Substitutions in a minibinder against an Endozoicomonas glutathione S-transferase family protein

The target is a glutathione S-transferase family protein from Endozoicomonas. Its site combines loops near the N-terminus with a largely hydrophobic helical surface bordered by charged residues. All structures and binding outcomes described here are computed, and none has been tested by experiment.

Target sequence: MSKLYGVPVSPMARKVLVSLELKGINYEIVPVTPFNKPDDFLNISPLGKIPAWQDQDVTLADSTVICEYLEDRYPDHSLYPPGAADKAKARWIEEYADTIMLPALGSIFFERVAKKMINQPADESKVQDHLEKKLPPIFNYLETLLPDADFLFGADLQLADIALITHFINLAHAGVHVDSTLYPTLAAYVERVFQHPAISHRISEDQKMFGLK

Starting binder, 92 residues: KKFKFDDDDDDDQSMQLRILLFFLLTLLMNNPDDDDDDDDEFISDEDLDPFLKVMNDDIVEEFLAILKVNADVNPSVRRVYKFALKYRDKRK

Predicted structure:
């Protein structure tokens, strides 16, 4: 049985979870390490990163590496558009989500959701600072980036869409929504992607885990 | 199933804490070059203290081992590692 070691609410783990669902791959999720010793986890993920993947042929870490392996191993229901130029754009969007969006937006989730789970108050001044300074450049860029189409590269949900939406899922958990008067294209896109069955399933599973209903 | 710290299921509470731990690691590892920003560290020592207090000794050791892998190359991870190490040493 193939195993995904990860935390379902991690934006990086969610990329792999949705990709597995789209490809219809059987797997077991291990939400935390089952290891009694830290060295056992580090044999799976030498850099201490989640998600990590283990099947009969490979042990891998890094969500991008795992998704590219799954694409190569299971080519049906492709995660990438055809053609070199569109693949490059898809990989750029994934890189943008992983390296620009995560650090800019992750602290909002930490303050409002993670701290709530341990009965600590959010630092709302830090949240407001991120909403005013970090969020607008990202939303402005995405508003101009999005095509007049259902998803980034056409009619089908692909990895680049997943890489973006996973951050909006965590923003929604933190009570942050896209203002449709400022960002009408992005707001419509997020709503549309949230309604995709694989995405709505992840949102529902997260809500059960957080007790948000 | 609900995610609550006051639930009676001990395995669920340990699972919830590990989920928070690995989410925290994800954020730390993806903020290596934020030292020069005008923002404070997104996770302060005051933020870390409540998280460490809810971890049992096994979870703290797991946290330290994973932090150590990146502490030499990531200043944010190194700061958290040093703080968690001092915390562990006080608990004995």
């Amino acid at each position: 049985m193939s195993k995904l070691y990860g935390v379902p609410v991690s934006p990086m783990a969610r990329k792999v979870l949705v990709s597995l669902e789209l490809k219809g791959i059987n797997y077991e999720i291990v939400p935390v390490t089952p290891f009694n010793k830290p060295d056992d986890f580090l044999n799976i993920s030498p850099l201490g990163k989640i998600p990590a993947w283990q099947d009969q042929d490979v042990t891998l870490a890094d969500s991008t590496v795992i998704c590219e392996y799954l694409e190569d191993r299971y080519p049906d229901h492709s995660l990438y558009p055809p053609g070199a130029a569109d693949k490059a754009k898809a990989r750029w969007i994934e890189e943008y989500a992983d390296t620009i969006m995560l650090p800019a937006l992750g602290s909002i989730f930490f303050e409002r959701v993670a701290k709530k789970m341990i009965n600590q108050p959010a630092d709302e001044s830090k949240v407001q600072d991120h909403l005013e300074k970090k969020l607008p450049p990202i939303f402005n860029y995405l508003e101009t980036l999005l095509p007049d189409a259902d998803f980034l590269f056409g009619a089908d949900l692909q990895l680049a869409d997943i890489a973006l939406i996973t951050h909006f899922i965590n923003l929604a958990h933190a009570g942050v929504h896209v203002d449709s008067t400022l960002y009408p294209t992005l707001a419509a896109y997020v709503e549309r992607v949230f309604q995709h069955p694989a995405i709505s399933h992840r949102i529902s599973e997260d809500q059960k885990m957080f007790g948000l209903k | 199933k609900k995610f609550k710290f006051d639930d009676d299921d001990d395995d669920d509470q340990s699972m919830q804490l590990r989920i928070l731990l690995f989410f925290l690691l994800t954020l730390l590892m993806n903020n290596p070059d934020d030292d020069d920003d005008d923002d404070d560290e997104f996770i302060s020592d005051e933020d870390l203290d409540p998280f460490l207090k809810v971890m049992n000794d096994d979870i703290v050791e797991e946290f330290l081992a994973i932090l150590k892998v990146n502490a030499d190359v990531n200043p944010s991870v190194r700061r958290v590692y040093k703080f968690a190490l001092k915390y562990r040493d006080k608990r004995k």

In the starting model, binder helix 1 lays Ile19, Leu20, Phe22, Phe23, Leu24 and Leu27 across the site. Helix 2 meets the region around target Phe110 and Ile118, and helix 3 lies against target Pro38, Phe41, Leu42 and Leu47. Every substitution is in the binder, and each mutant is made from the running best and compared with it.

(1) With Thr26→Glu and Pro50→Gly, predicted affinity rises. In helix 1, Thr26 only grazes the target, whereas the longer Glu26 hydrogen-bonds to target Ser10 and rests against target Met12. In helix 2, Gly50 gives up most of the contact that proline makes with target Gln120. Either change could account for the gain, and both are carried forward.

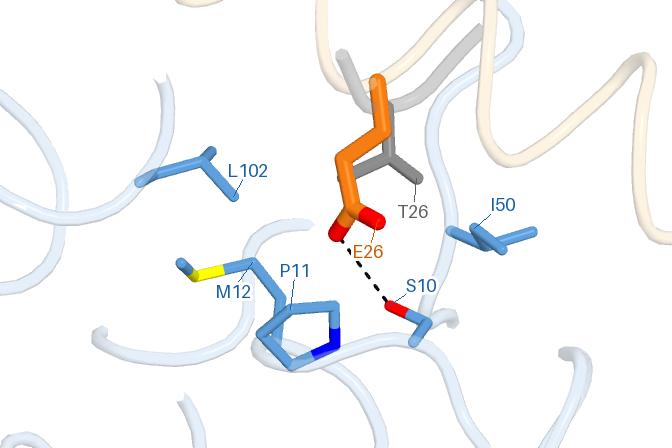
Thr26→Glu, with the old side chain in gray, the new one in orange, and target Ser10, Pro11, Met12, Ile50 and Leu102 in blue. In every panel, a dashed line is a polar contact in that particular model; some don't hold up in repeat predictions, and the text doesn't count them.

(2) Asn70→Val reduces predicted binding. Asn70, in helix 3, hydrogen-bonds to the backbone of target Leu47. Valine still touches that residue but has no polar group in its side chain, and the neighboring binder Val69 loses its own contact with it. Nonpolar contact appears to be a poor replacement for this hydrogen bond, and Asn70 stays.

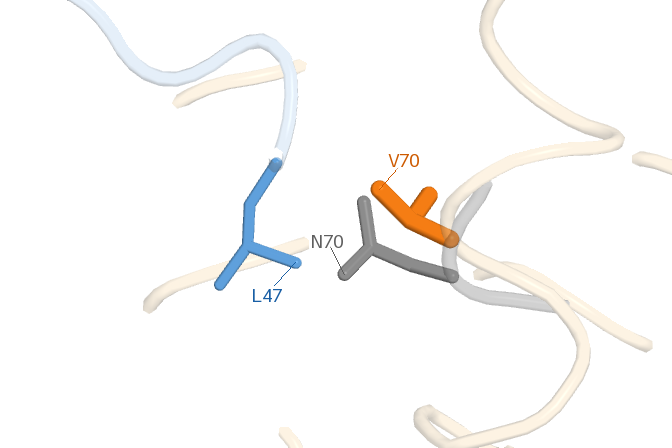
Asn70→Val beside target Leu47.

(3) Phe3→His leaves predicted binding unchanged. Position 3 lies in the binder's N-terminal loop, and neither ring holds a persistent contact with the target in this comparison, which may explain why the added polarity matters little. The running best keeps Phe3.

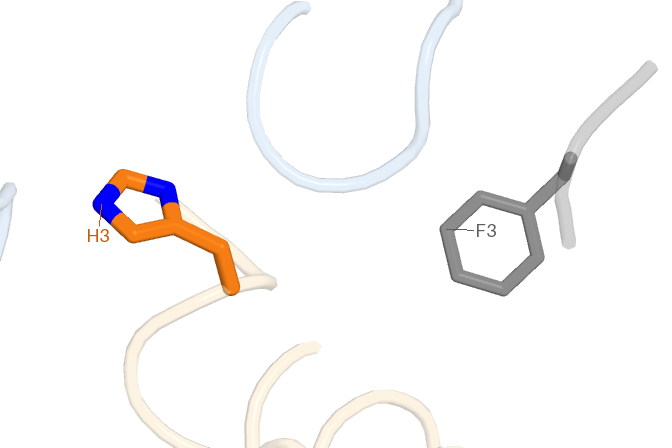
Phe3→His, with the old binder overlaid on the new pose and no target residue near enough to draw.

(4) The mutant carrying Gln16→Lys and Phe42→Pro is expected to be a stronger binder. Lys16, in helix 1, lies against target Met117 as glutamine does. In the loop before helix 2, Pro42 loses the phenylalanine's contact with target Ser107 but keeps the backbone hydrogen bond to target Lys126. Nearby, binder Asp40 gains a salt bridge with target Lys134. Proline may steady the loop in a useful shape, although its effect cannot be separated from that of Lys16. Both enter the running best.

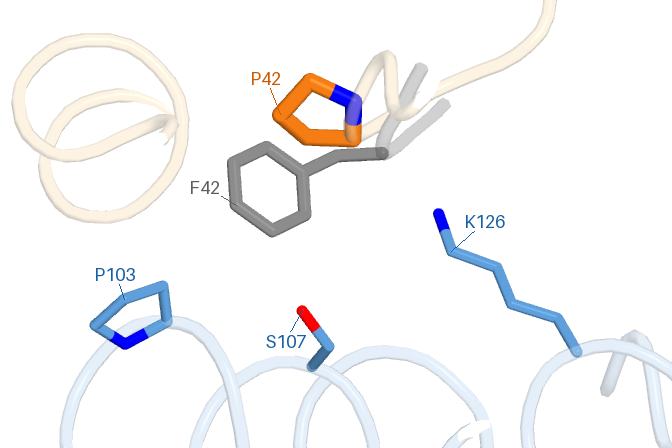
Phe42→Pro with target Pro103, Ser107 and Lys126.

(5) Asp8→Glu has no appreciable effect on predicted affinity. The substitution lengthens a side chain in the binder's acidic N-terminal loop while preserving its charge, and neither residue engages the target steadily. It is not retained.

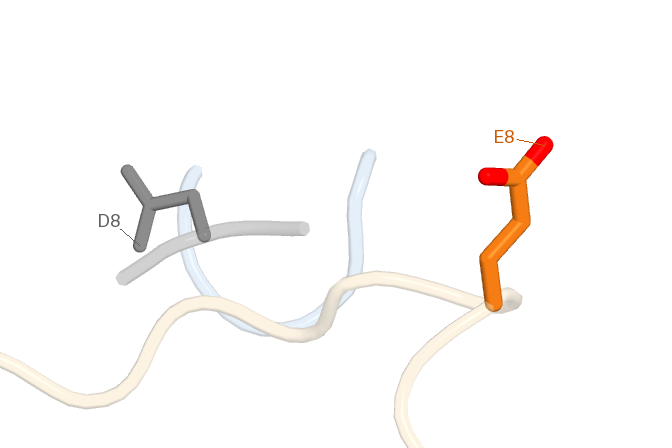
Asp8→Glu, with the old binder superimposed on the new pose and no target residue within drawing range.

(6) With Lys16→Gln and Phe51→His, predicted binding is much weaker. Position 16 returns to its starting residue and still touches target Met117. In helix 2, Phe51 sits among target Phe110, Lys115, Ile118 and Gln120; histidine hydrogen-bonds to Gln120 but loses Phe110. A polar ring probably suits this largely nonpolar patch poorly, though the removal of Lys16 may also contribute to the large drop. Both substitutions are discarded.

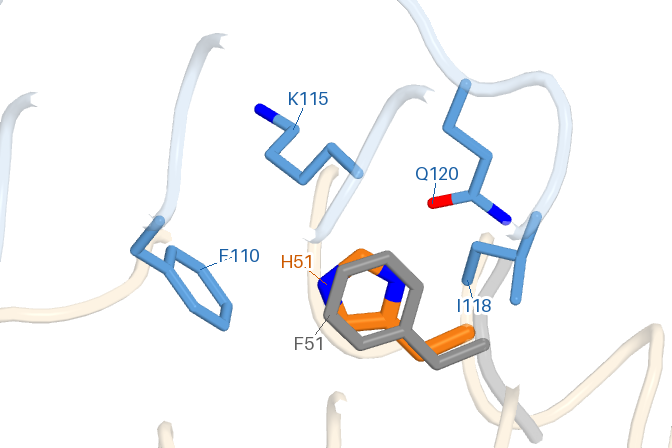
Phe51→His among target Phe110, Lys115, Ile118 and Gln120.

(7) Phe22→Pro with Glu62→Asp gives about the same predicted affinity. Pro22, in helix 1, keeps target Phe35 and Ile50 as neighbors and exchanges target Val32 and Phe41 for Pro34. Asp62, in helix 3, keeps target Phe35 and adds Pro38. Proline usually strains a helix, so its tolerance here suggests that the large ring at position 22 is dispensable. The running best stands.

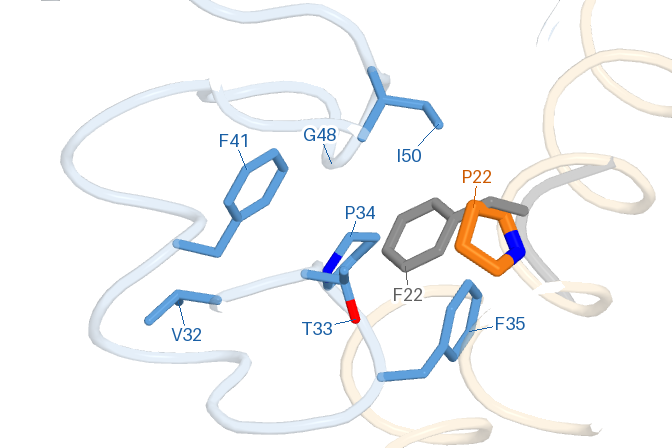
Phe22→Pro with target residues including Val32, Pro34, Phe35, Phe41 and Ile50.

(8) On making the reversion Gly50→Pro, predicted affinity falls. Proline regains its contact with target Gln120, but helix 1 contacts rearrange: binder Lys16 and Ile19 lose target Met117, and binder Leu17 loses target Ile118, while others form, such as binder Leu20 with Met117. Glycine may let the helices settle more favorably against the target. This single substitution shows that Gly50 is favored in its own right, and it stays.

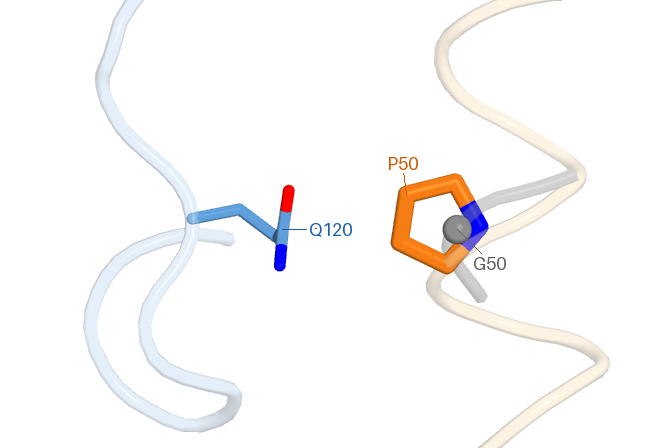
Gly50→Pro next to target Gln120.

(9) Ile43→Ala and Phe51→Leu together leave predicted binding essentially unchanged. Loop position 43 is marginal to the interface with either residue. Leu51 gives up the ring's broad contact and only brushes target Ile118, and binder Pro42 loses its hydrogen bond to target Lys126. The contacts do not explain why these losses cost so little, but an aromatic ring at position 51 is evidently not essential in this combination. Neither substitution is kept.

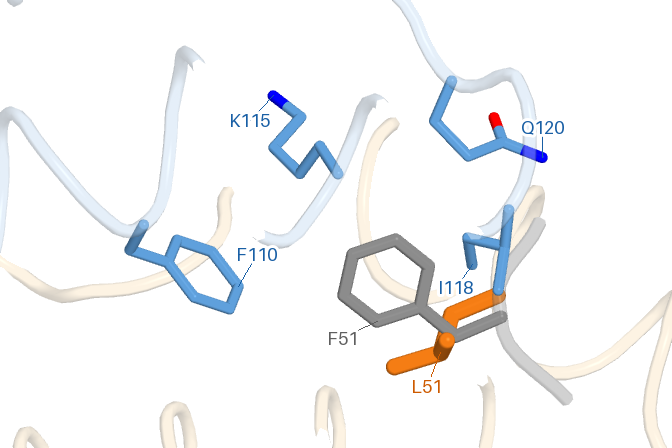
Phe51→Leu with target Phe110, Lys115, Ile118 and Gln120.

(10) Phe22→Ala improves predicted binding. The ring's contacts with target Val32, Phe35, Phe41 and Ile50 give way to a methyl group against target Thr33. Elsewhere, binder Phe3, Met15 and Arg18 gain contacts with target Val7, Val32 and Thr33, respectively, although contacts with target Gly48 and Gly106 are lost. A small side chain plausibly lets helix 1 seat better along this target loop, and alanine offers that without the backbone strain expected of proline. Ala22 joins the running best.

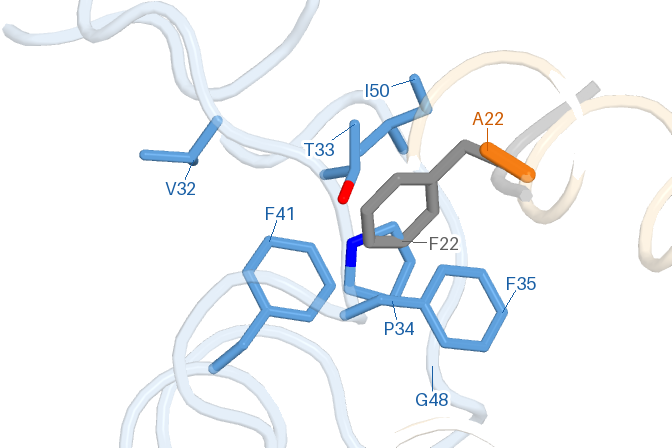
Phe22→Ala with target residues including Val32, Thr33, Phe35, Phe41 and Ile50.

(11) With Phe23→Leu and Asn31→Ala, predicted affinity holds level. Leu23, in helix 1, keeps target Ser10 and Phe110 but no longer reaches Val9, Pro11 or Phe109. Binder Glu26 regains its hydrogen bond to target Ser10, which may offset the smaller hydrophobic surface. Loop position 31 has no lasting contact in either form. The mutant is set aside.

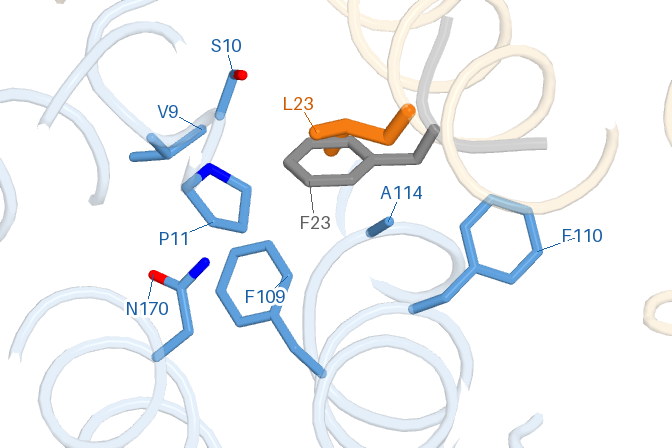
Phe23→Leu with target residues including Val9, Ser10, Pro11, Phe109 and Phe110.

(12) Asn31→Ala paired with Glu41→Arg makes no clear difference to predicted binding. Position 31 again has no steady partner. Loop residue 41 hydrogen-bonds to target Lys126 through its own backbone, which is probably why the bond survives a reversal of side-chain charge. Neither substitution is carried forward.

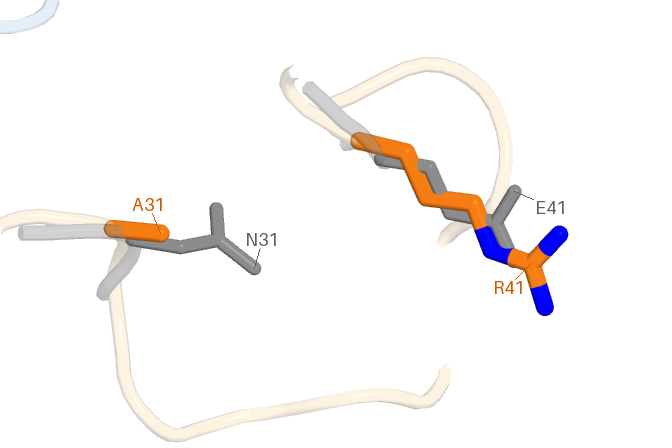
Glu41→Arg and Asn31→Ala, with no target residue close enough to draw.

(13) After Asp12→Ser, predicted affinity is about the same. Position 12 lies early in helix 1, and neither the acid nor the small neutral side chain makes a stable target contact. Binder Leu27 picks up target Gly106 without evident benefit. Asp12 remains.

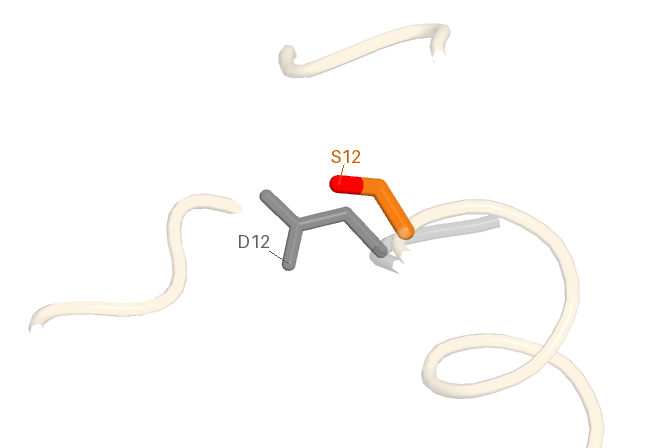
Asp12→Ser, with no target residue near enough to appear.

(14) Arg18→Lys and Val54→Leu yield unchanged predicted binding. In helix 1, lysine preserves arginine's contacts with target Thr33 and Phe35, including the hydrogen bond to the Phe35 backbone, but loses target Asn36. In helix 2, the longer Leu54 makes fuller contact with target Ile118 and Gln120. Either long, basic donor seems to serve at position 18, and the added packing brings no net gain. The running best is not replaced.

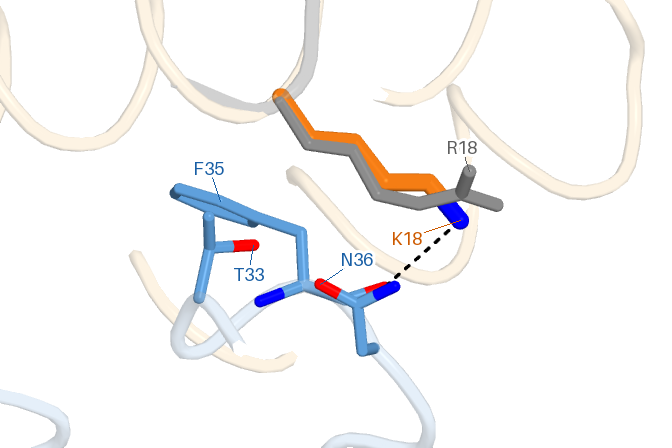
Arg18→Lys beside target Thr33, Phe35 and Asn36.

(15) Combining Phe23→Leu with Ile59→Leu neither raises nor lowers predicted affinity appreciably. Leu23 here touches target Ser10, Phe109 and Phe110, and the hydrogen bond from binder Glu26 to Ser10 returns again. Leu59, in helix 3, just reaches target Phe35, whereas isoleucine has no steady contact. As in mutant 11, an aliphatic residue appears adequate at position 23. Neither substitution is adopted.

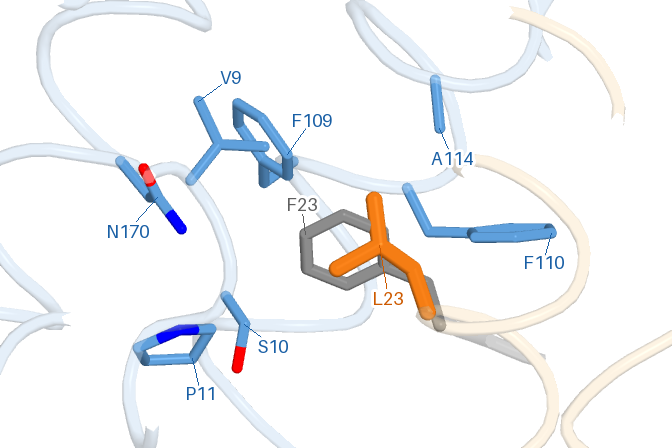
Phe23→Leu among target Val9, Ser10, Pro11, Phe109, Phe110, Ala114 and Asn170.

(16) The mutant with Lys2→Pro and Gln13→Met is expected to bind about as strongly as the running best. In the N-terminal loop, Pro2 removes a salt bridge with target Glu205 but also a close like-charge pairing with target Lys208. Met13, in helix 1, adds a nonpolar contact with target Ile118 that glutamine lacks. These effects may cancel or may each be small, and the pair is dropped.

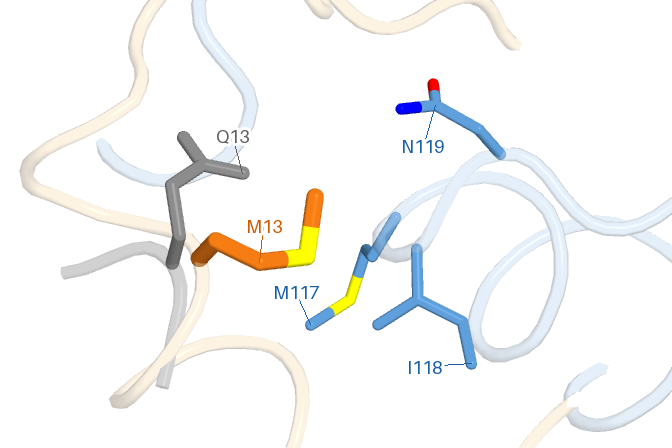
Gln13→Met near target Met117, Ile118 and Asn119.

(17) With Leu20→Val and Asn30→Tyr, both in helix 1, predicted binding is unchanged. Val20 stays on target Phe110, Ala114 and Ile118 and trades Lys115 for Met117. Tyr30 keeps asparagine's contact with target Leu102, extends to target Asp98 and Thr99, and hydrogen-bonds to target Lys49. The contacts do not show why this wider footprint brings no gain, though valine's lower helix propensity could offset it. Neither substitution is kept.

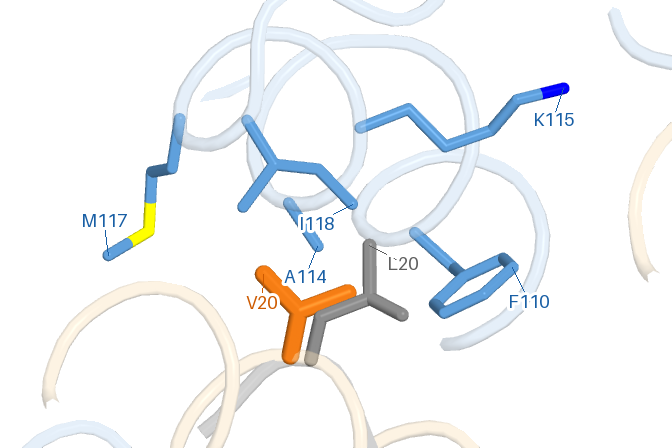
Leu20→Val with target Phe110, Ala114, Lys115, Met117 and Ile118.

The best design overall is mutant 10, which carries Gln16→Lys, Phe22→Ala, Thr26→Glu, Phe42→Pro and Pro50→Gly. Its predicted affinity is much higher than that of the starting binder, and its interface is modeled with confidence.

Final binder: KKFKFDDDDDDDQSMKLRILLAFLLELLMNNPDDDDDDDDEPISDEDLDGFLKVMNDDIVEEFLAILKVNADVNPSVRRVYKFALKYRDKRK

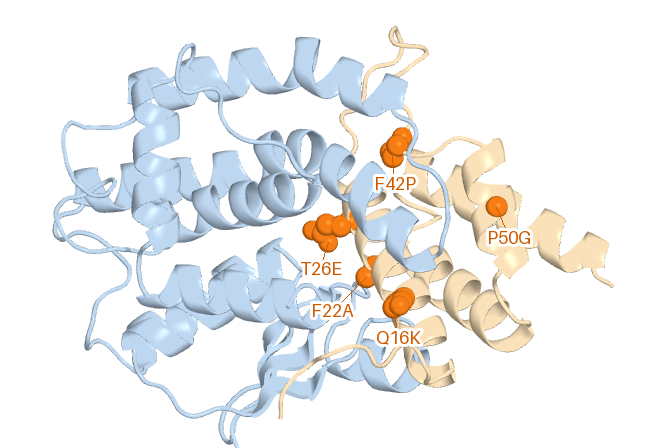
The final complex, with the target in pale blue, the binder in pale orange and the side chains that differ from the start as orange spheres.

The predictions favor a binder whose first helix presents a hydrophobic face. Binder Ile19, Leu20, Phe23, Leu24 and Leu27 cover the surface around target Val7, Phe109, Phe110, Ala114, Met117 and Ile118, supported by binder Phe51. Smaller nonpolar residues are tolerated at positions 20, 23 and 51 in the pairs tried. On helix 3, nonpolar Phe63, Ile66 and Val69 cover target Phe35, Leu42 and Leu47. Small side chains are preferred at two binder positions: alanine at 22, facing target Thr33, and glycine over proline at 50.

Among polar contacts, the best supported is the hydrogen bond from binder Asn70 to the target Leu47 backbone, while arginine or lysine at position 18 can bond to the target Phe35 backbone. Binder Lys16 and Pro42 are favored as a pair. Binder Glu26 is never tested alone, and its hydrogen bond to target Ser10 is not a steady feature of the final model. The predictions argue against valine at 70, proline at 50, a return to phenylalanine at 22 and, most strongly, histidine at 51 combined with glutamine at 16. They give little reason to alter residues that lack target contact, or to enlarge side chains merely to touch more of the target.